Interviewer: The target is an HPF/RaiA family ribosome-associated protein from Betaproteobacteria: MQIKIQIKGLPRAAKLRRLAAHKIDLALARYAHAIQEASIRLDDINGPDRGGVDKLCCVVLRMKDNSILVIEELGSDIAQVIGRVADRLHQSVARQLSRIIGVDRNGIRPSLAASAA

The starting nanobody, numbered sequentially along its chain, is: QVQLQESGGGLVQPGGSLRLSCAASGFISPASILSWVRQAPGEGREWVSGIERAFDKTDYADSVKGRFTIARDNVKNTLYLLMDSLKSDDTAVYYCAKSRGFSGPSDLSLIDSWGQGTQVTVSS

Here is the predicted structure of the unmutated complex.
Amino acid sequence: MQIKIQIKGLPRAAKLRRLAAHKIDLALARYAHAIQEASIRLDDINGPDRGGVDKLCCVVLRMKDNSILVIEELGSDIAQVIGRVADRLHQSVARQLSRIIGVDRNGIRPSLAASAA
Amino acid sequence: QVQLQESGGGLVQPGGSLRLSCAASGFISPASILSWVRQAPGEGREWVSGIERAFDKTDYADSVKGRFTIARDNVKNTLYLLMDSLKSDDTAVYYCAKSRGFSGPSDLSLIDSWGQGTQVTVSS
């Protein structure tokens, strides 16, 4: 499983890279065989000194069957946001794999956005 | 809200080259696809090329494959279209576009943000 991490607008990027890699790798360890690649984006979408809910963690997975899964969270503390994404990611991958095995439901259609479009 | 601003259009001779740029301001989700779409006078909009933000996977319309290259710069938050071997039927307004979604970046119905466009004219 290849993991790509991009960080924009956040201090201590090297530390955040290690934290995100660690948390996401642990969350996906059971499913690594079913995941082709992962993209992790950490971002401060309003810039410094704006306050509020503006720290983003977005994970996009390409599964080995080419389906896409997206988990995206916003919060005021990037470390907490990463933790919430990691928690949701485990369940979302398990649900996706259960859909593929069970029925020809084609989980590809609803693969977009954290809002579960 | 995201804002997209194209630049780099102009007049060029057949066989010539141009590089279009699209500066993005505001937030673009990593789950987005960024695209170039063109519209010739009196014609509908034609998807030209797209790139997945998450994985940098590119795709091209058959009419431009081998001649055009889409690229982006994460640091500058800028999308590029490098156009080589230009022909007169490449004359159009070129738009930078962002879609929410995946699979088939050529699906114009998924585009939720458009730039204002930049004119490319290929004539002798």
């Amino acid at each position: 499983m290849q993991i790509k991490i991009q960080i924009k607008g956040l201090p201590r990027a090297a530390k955040l890279r290690r934290l995100a890699a660690h948390k996401i790798d642990l969350a996906l360890a059971r499913y690594a065989h079913a995941i082709q690649e992962a993209s992790i984006r950490l971002d401060d979408i309003n810039g410094p000194d704006r306050g509020g809910v503006d720290k983003l963690c977005c994970v996009v997975l390409r599964m080995k069957d080419n389906s896409i899964l997206v988990i995206e969270e916003l919060g005021s503390d990037i470390a907490q946001v990463i933790g919430r994404v990691a928690d949701r990611l485990h369940q979302s991958v398990a649900r996706q794999l259960s859909r593929i095995i069970g029925v020809d439901r084609n989980g590809i259609r609803p693969s977009l956005a954290a809002s579960a479009a | 809200q995201v804002q997209l601003q194209e630049s780099g259009g102009g007049l060029v001779q057949p066989g010539g080259s141009l590089r279009l740029s699209c500066a993005a301001s505001g937030f673009i989700s990593p789950a987005s696809i960024l695209s170039w779409v063109r519209q010739a006078p009196g014609e509908g909009r034609e998807w030209v090329s797209g790139i997945e933000r998450a994985f940098d996977k590119t795709d091209y319309a058959d009419s431009v494959k081998g001649r055009f290259t889409i690229a982006r710069d994460n640091v500058k938050n800028t999308l590029y279209l490098l156009m080589d071997s230009l022909k007169s039927d490449d004359t159009a307004v070129y738009y930078c576009a962002k879609s929410r979604g995946f699979s088939g970046p050529s699906d114009l119905s998924l585009i939720d943000s458009w730039g204002q466009g930049t004119q490319v004219t290929v004539s002798s």

All structures and effects on binding here are computed, not measured.

What does P30M, in the binder's CDR1, do in the first round?

Designer: It is predicted to be tolerated, with no real change. Methionine rests against target R41 and C58 just as proline does. Elsewhere, binder N74 gains a hydrogen bond to target Q6, while binder F27 loses contact with target L56 and binder A31 with target V70. Proline stays.

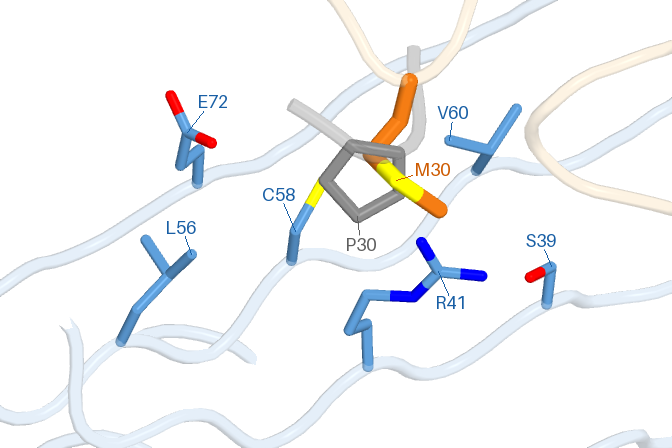
P30M, with the old side chain in gray, the new one in orange, and target residues including R41 and C58 in blue. Each close-up shows one of several predicted models, with close polar atoms joined by dashes; the discussion ignores those that don't recur across predictions.

Interviewer: What about R53L in CDR2?

Designer: Predicted binding is much stronger. The arginine sits near target R41, positive charge beside positive charge. Leucine is neutral, and its backbone forms a hydrogen bond to R41. Relief of repulsion is the likely reason, although binder R72 now lies near that same target arginine. This variant becomes the best design so far.

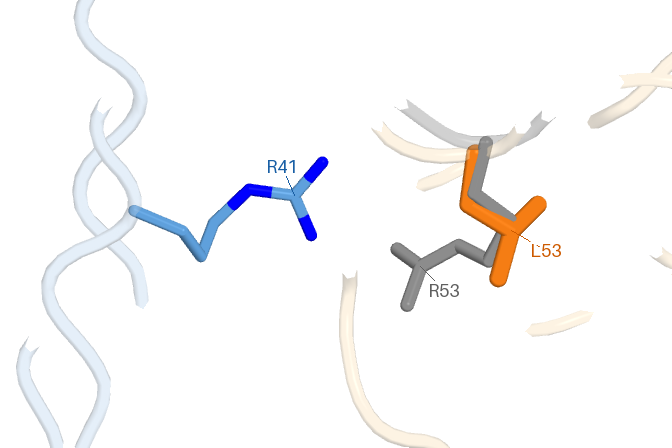
R53L beside target R41.

Interviewer: With L53 in place, how does K57S in the same loop fare?

Designer: Its predicted effect is negative. In the best design so far, K57 forms a salt bridge with target E37, whereas serine only grazes target R62. Losing the charge pair probably accounts for the cost, and lysine is kept.

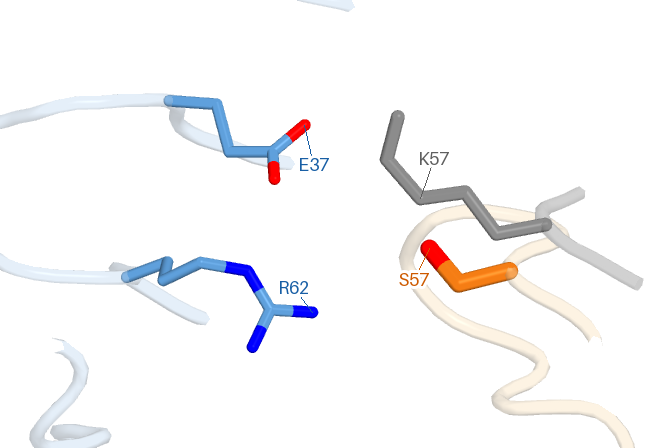
K57S with target E37 and R62.

Interviewer: And A54Q, also in CDR2?

Designer: That substitution is predicted to be severely damaging. Alanine makes a backbone hydrogen bond to target S39 and nestles against target V60, both in strands. With glutamine, the binder cannot be placed reliably, so there are no trustworthy new contacts to describe. A backbone held so close to the target may leave no room for a long side chain. Alanine remains.

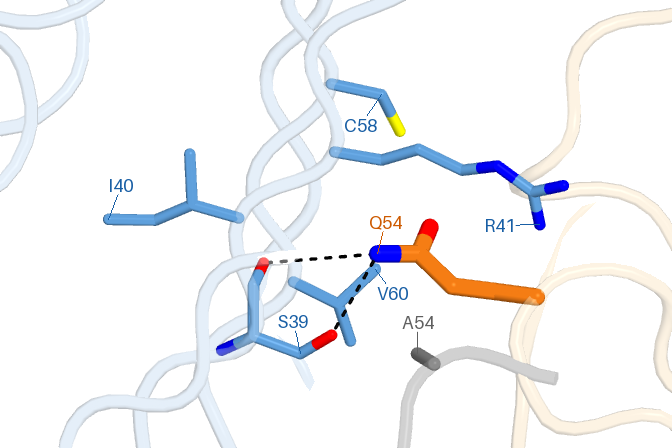
A54Q among target S39, I40, R41, C58 and V60.

Interviewer: What happens with G101I in CDR3?

Designer: Predicted affinity increases. Glycine has no consistent contact with the target, but isoleucine reaches target V60, and neighboring binder F102 shifts from V60 to target V70. A branched hydrocarbon suits these nonpolar strand residues, and covering them more fully plausibly explains the gain. I101 joins L53 in the best design so far.

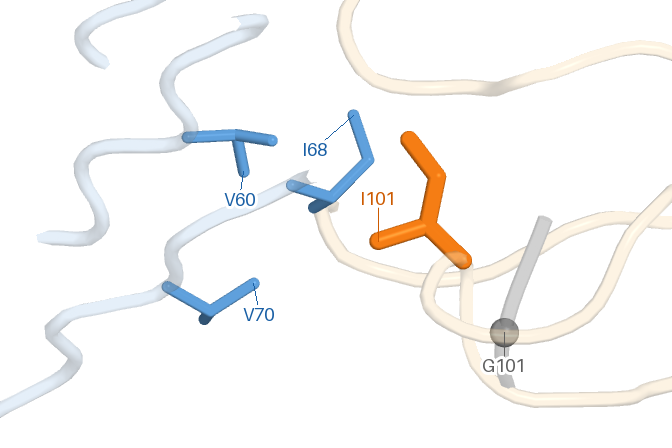
G101I with target V60, I68 and V70.

Interviewer: How does A54S in CDR2 compare with that design?

Designer: Predicted binding is about the same. Serine preserves both the backbone hydrogen bond to target S39 and the contact with target V60. It is only a hydroxyl larger than alanine, which apparently fits but offers no benefit, so it is not carried forward.

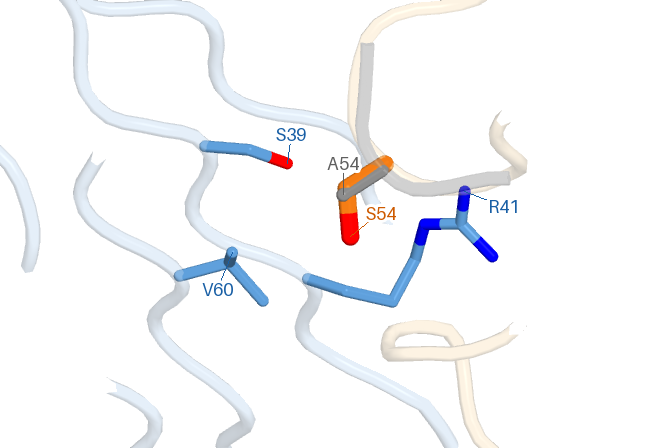
A54S with target S39, R41 and V60.

Interviewer: And A54D at the same position?

Designer: It is predicted to diminish binding sharply. In place of alanine's defined fit against target S39 and V60, there is no dependable arrangement of the complex. Aspartate adds bulk and a charge that is costly to shield from water beside a valine, and either could be responsible. The substitution is dropped.

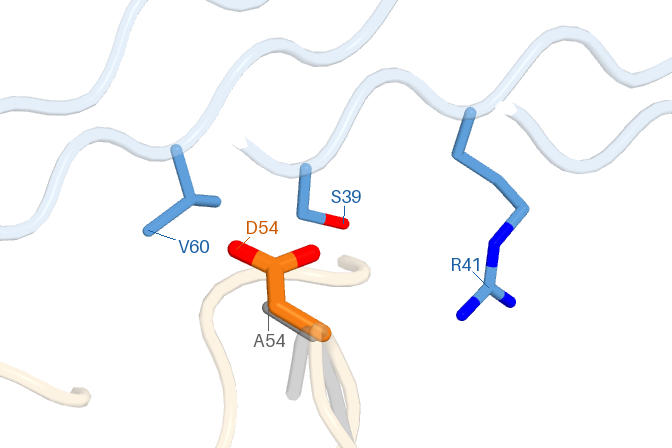
A54D laid onto the earlier design's pose, with target S39, R41 and V60.

Interviewer: What does the round with G104N in CDR3 show?

Designer: The predicted effect is neutral. Neither glycine nor asparagine holds a lasting contact with the target. The backbone hydrogen bond from binder L53 to target R41 disappears, as does the contact of binder I101 with target V60, yet those losses do not register in the outcome. Glycine stays.

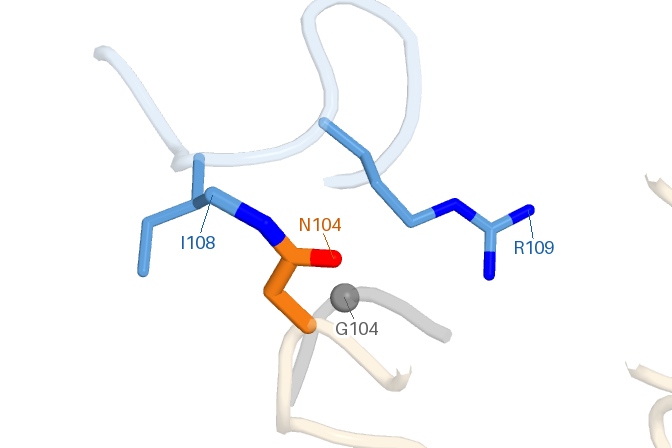
G104N with target I108 and R109, the old binder laid onto the new pose.

Interviewer: Back in CDR2, what does A54N do?

Designer: Predicted affinity decreases steeply. Asparagine still touches target V60, but the backbone hydrogen bond to target S39 is gone. Binder F55 and I101 both lose V60, and binder N74 loses a backbone hydrogen bond to target K8. Asparagine is about the size of aspartate and uncharged, which suggests that bulk alone is enough to disturb this site. Alanine is retained.

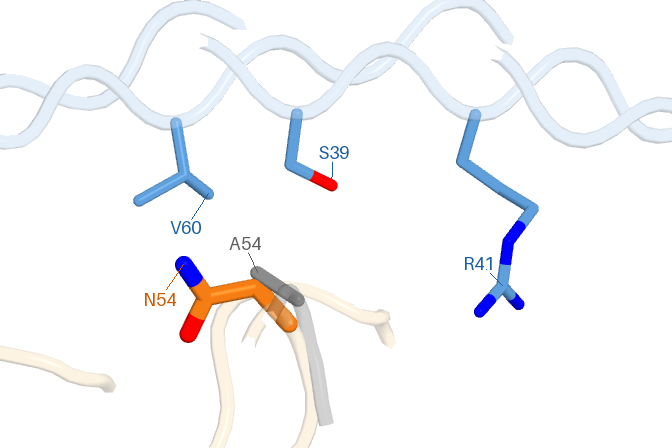
A54N near target S39, R41 and V60.

Interviewer: What about A54G, which removes the side chain?

Designer: Predicted binding is weaker, though the drop is smaller than with asparagine. Glycine keeps the backbone hydrogen bond to target S39 but gives up the contact with target V60. Binder P30 also loses target L56, and binder L53 its bond to target R41, while binder I101 picks up target I68. Alanine's methyl group seems to fill useful space and may also steady the loop, so it stays.

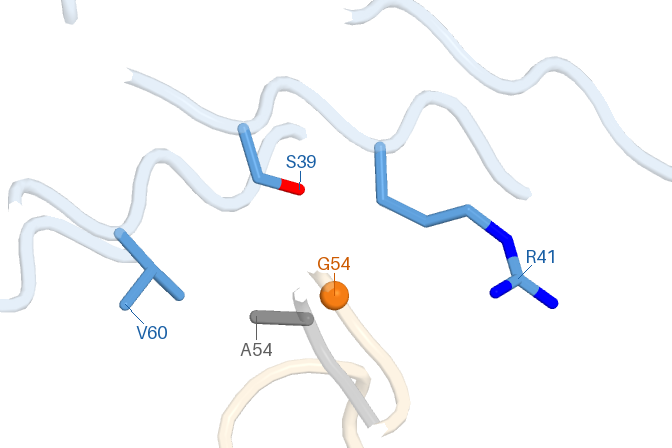
A54G alongside target S39, R41 and V60.

Interviewer: How does S29N in CDR1 turn out?

Designer: It is predicted to be tolerated, without a gain. Asparagine hydrogen bonds to target E72 as serine does, and both are suitable donors for a carboxylate. Elsewhere, binder L53 and N74 lose their backbone hydrogen bonds to target R41 and K8, respectively, while binder R72 is no longer near the like charge of R41. These shifts may offset one another. Serine is kept.

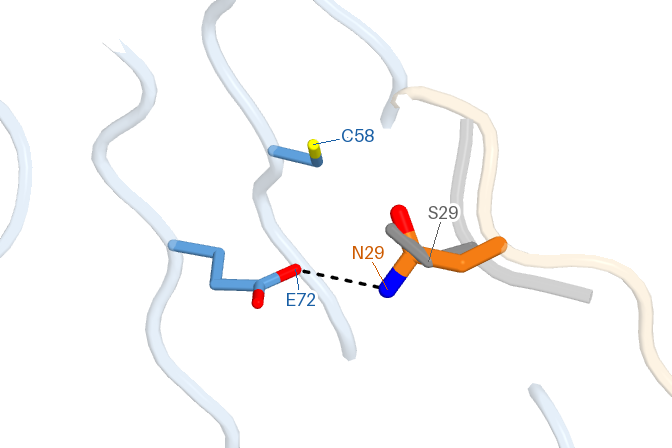
S29N with target C58 and E72.

Interviewer: And F102T in CDR3?

Designer: This substitution is predicted to boost binding. Phenylalanine lies against target I68 and V70, while threonine touches only I68, so the contacts do not explain the gain. Perhaps a smaller residue sits more comfortably next to binder I101, but that is conjecture. The best design so far now carries L53, I101 and T102.

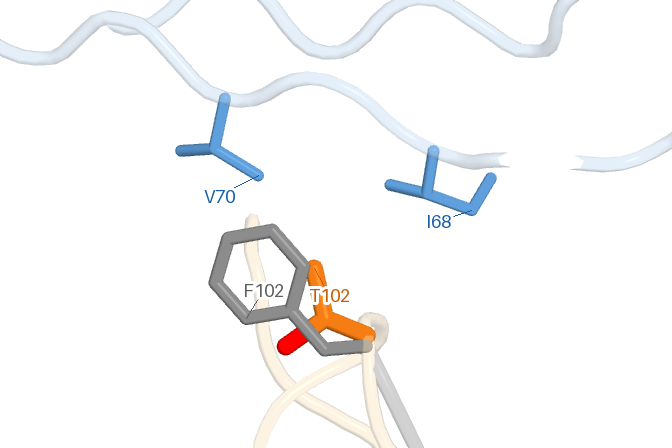
F102T with target I68 and V70.

Interviewer: What does A31V in CDR1 do to that design?

Designer: It is predicted to be damaging. Valine meets target V70 as alanine does, and binder I101 gains a contact with target I68, so no lost interaction accounts for the result. The branched side chain may crowd a spot where a methyl group already fits. Alanine stays.

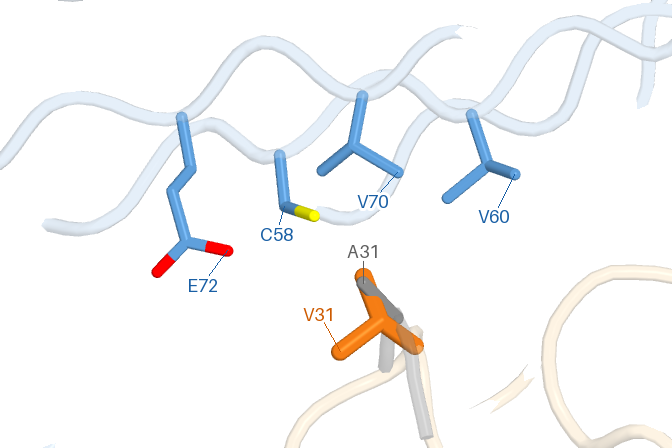
A31V among target C58, V60, V70 and E72.

Interviewer: How about S29Y in the same loop?

Designer: Predicted affinity is essentially unchanged. Tyrosine trades serine's hydrogen bond to target E72 for nonpolar contact with target I45, in a loop, and L56, in a strand. Binder F27 also reaches target D43, binder I101 reaches target I68, and binder S103 hydrogen bonds to the backbone of I68. The added contacts may only repay the lost bond, and serine remains.

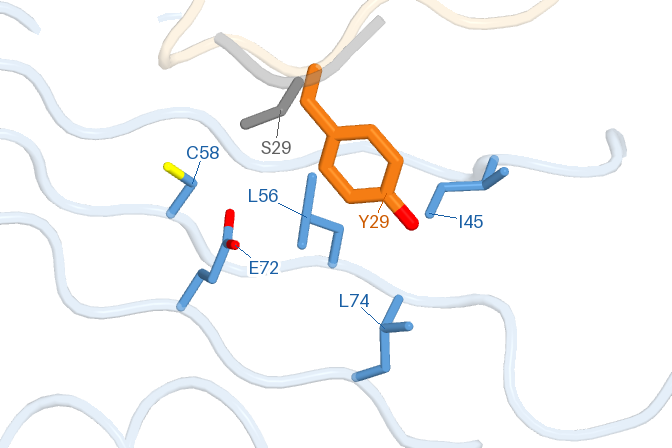
S29Y with target I45, L56, C58, E72 and L74.

Interviewer: What comes of S103Q in CDR3?

Designer: Predicted binding holds level. Neither serine nor glutamine engages the target consistently here, so exchanging one polar side chain for another probably matters little. The best design so far is unchanged.

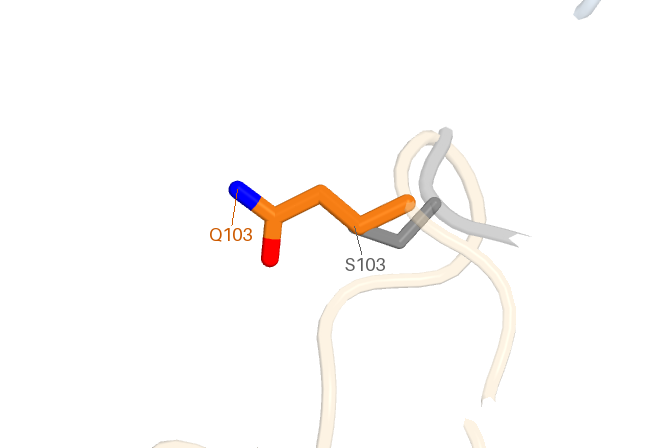
S103Q, with no target residue close enough to be drawn.

Interviewer: And A54V in CDR2?

Designer: The predicted effect is strongly negative. Valine presses against target S39 and V60 but lacks alanine's backbone hydrogen bond to S39. Binder F55 also loses target A38, and binder D56 loses its salt bridge to target K4. Since valine is nonpolar, the likeliest problem it shares with glutamine, aspartate and asparagine is size, which would push the loop off the strand. Alanine is kept.

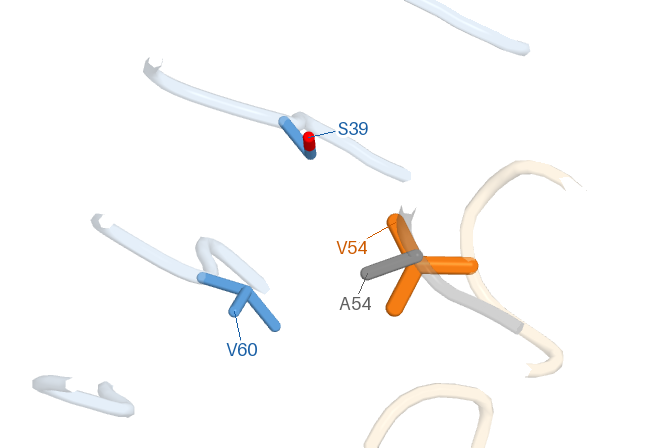
A54V with target S39 and V60.

Interviewer: Which design comes out best overall?

Designer: It is the one combining R53L, G101I and F102T. Its predicted binding is much stronger than that of the starting nanobody, and its interface is modelled with confidence.

Its sequence is: QVQLQESGGGLVQPGGSLRLSCAASGFISPASILSWVRQAPGEGREWVSGIELAFDKTDYADSVKGRFTIARDNVKNTLYLLMDSLKSDDTAVYYCAKSRITSGPSDLSLIDSWGQGTQVTVSS

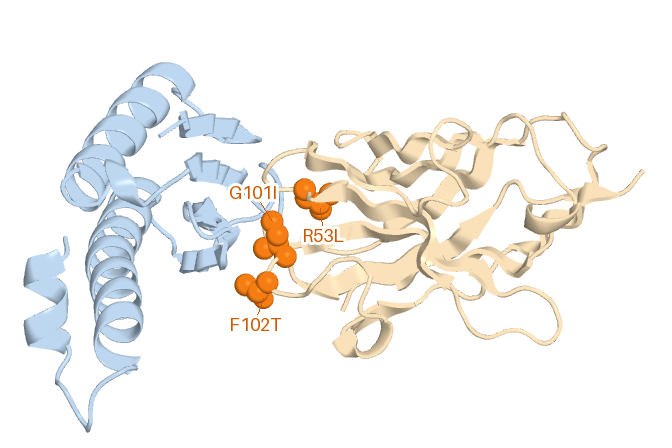
The whole final complex, with the target in pale blue, the binder in pale orange, and the side chains changed by R53L, G101I and F102T as orange spheres.

Interviewer: What does this target want from a binder?

Designer: The predictions favor a close fit against its strands, with binder position 54 especially sensitive. Alanine there allows a backbone hydrogen bond to target S39 while touching target V60. Serine is tolerated, glycine is predicted to weaken binding, and every larger residue tried is predicted to weaken it greatly. Next door, binder F55 spreads over target E37, A38, S39, V60 and R62, and the acidic binder residues E52 and D56 pair with target R62 and K4, though no round tests those positions.

Charge needs judging site by site. At binder position 53, neutral leucine is favored over an arginine facing target R41. At position 57, lysine is favored over serine, even though its modelled surroundings vary between a salt bridge with target E37 and, in the final design, the nearby positive charge of target R62.

In CDR3, the predictions favor a nonpolar isoleucine at 101 against target V60 and a compact threonine at 102 against target I68, while the substitutions at 103 and 104 make little difference. In CDR1, binder F27 and P30 together cover target R41, I45, L56 and C58. Position 30 also accepts methionine, position 29 takes either a hydrogen bond donor for target E72 or a tyrosine on the nearby nonpolar surface, and position 31 prefers alanine to valine. The things to avoid are added bulk at binder positions 54 and 31, glycine at 54, and a positive charge at 53.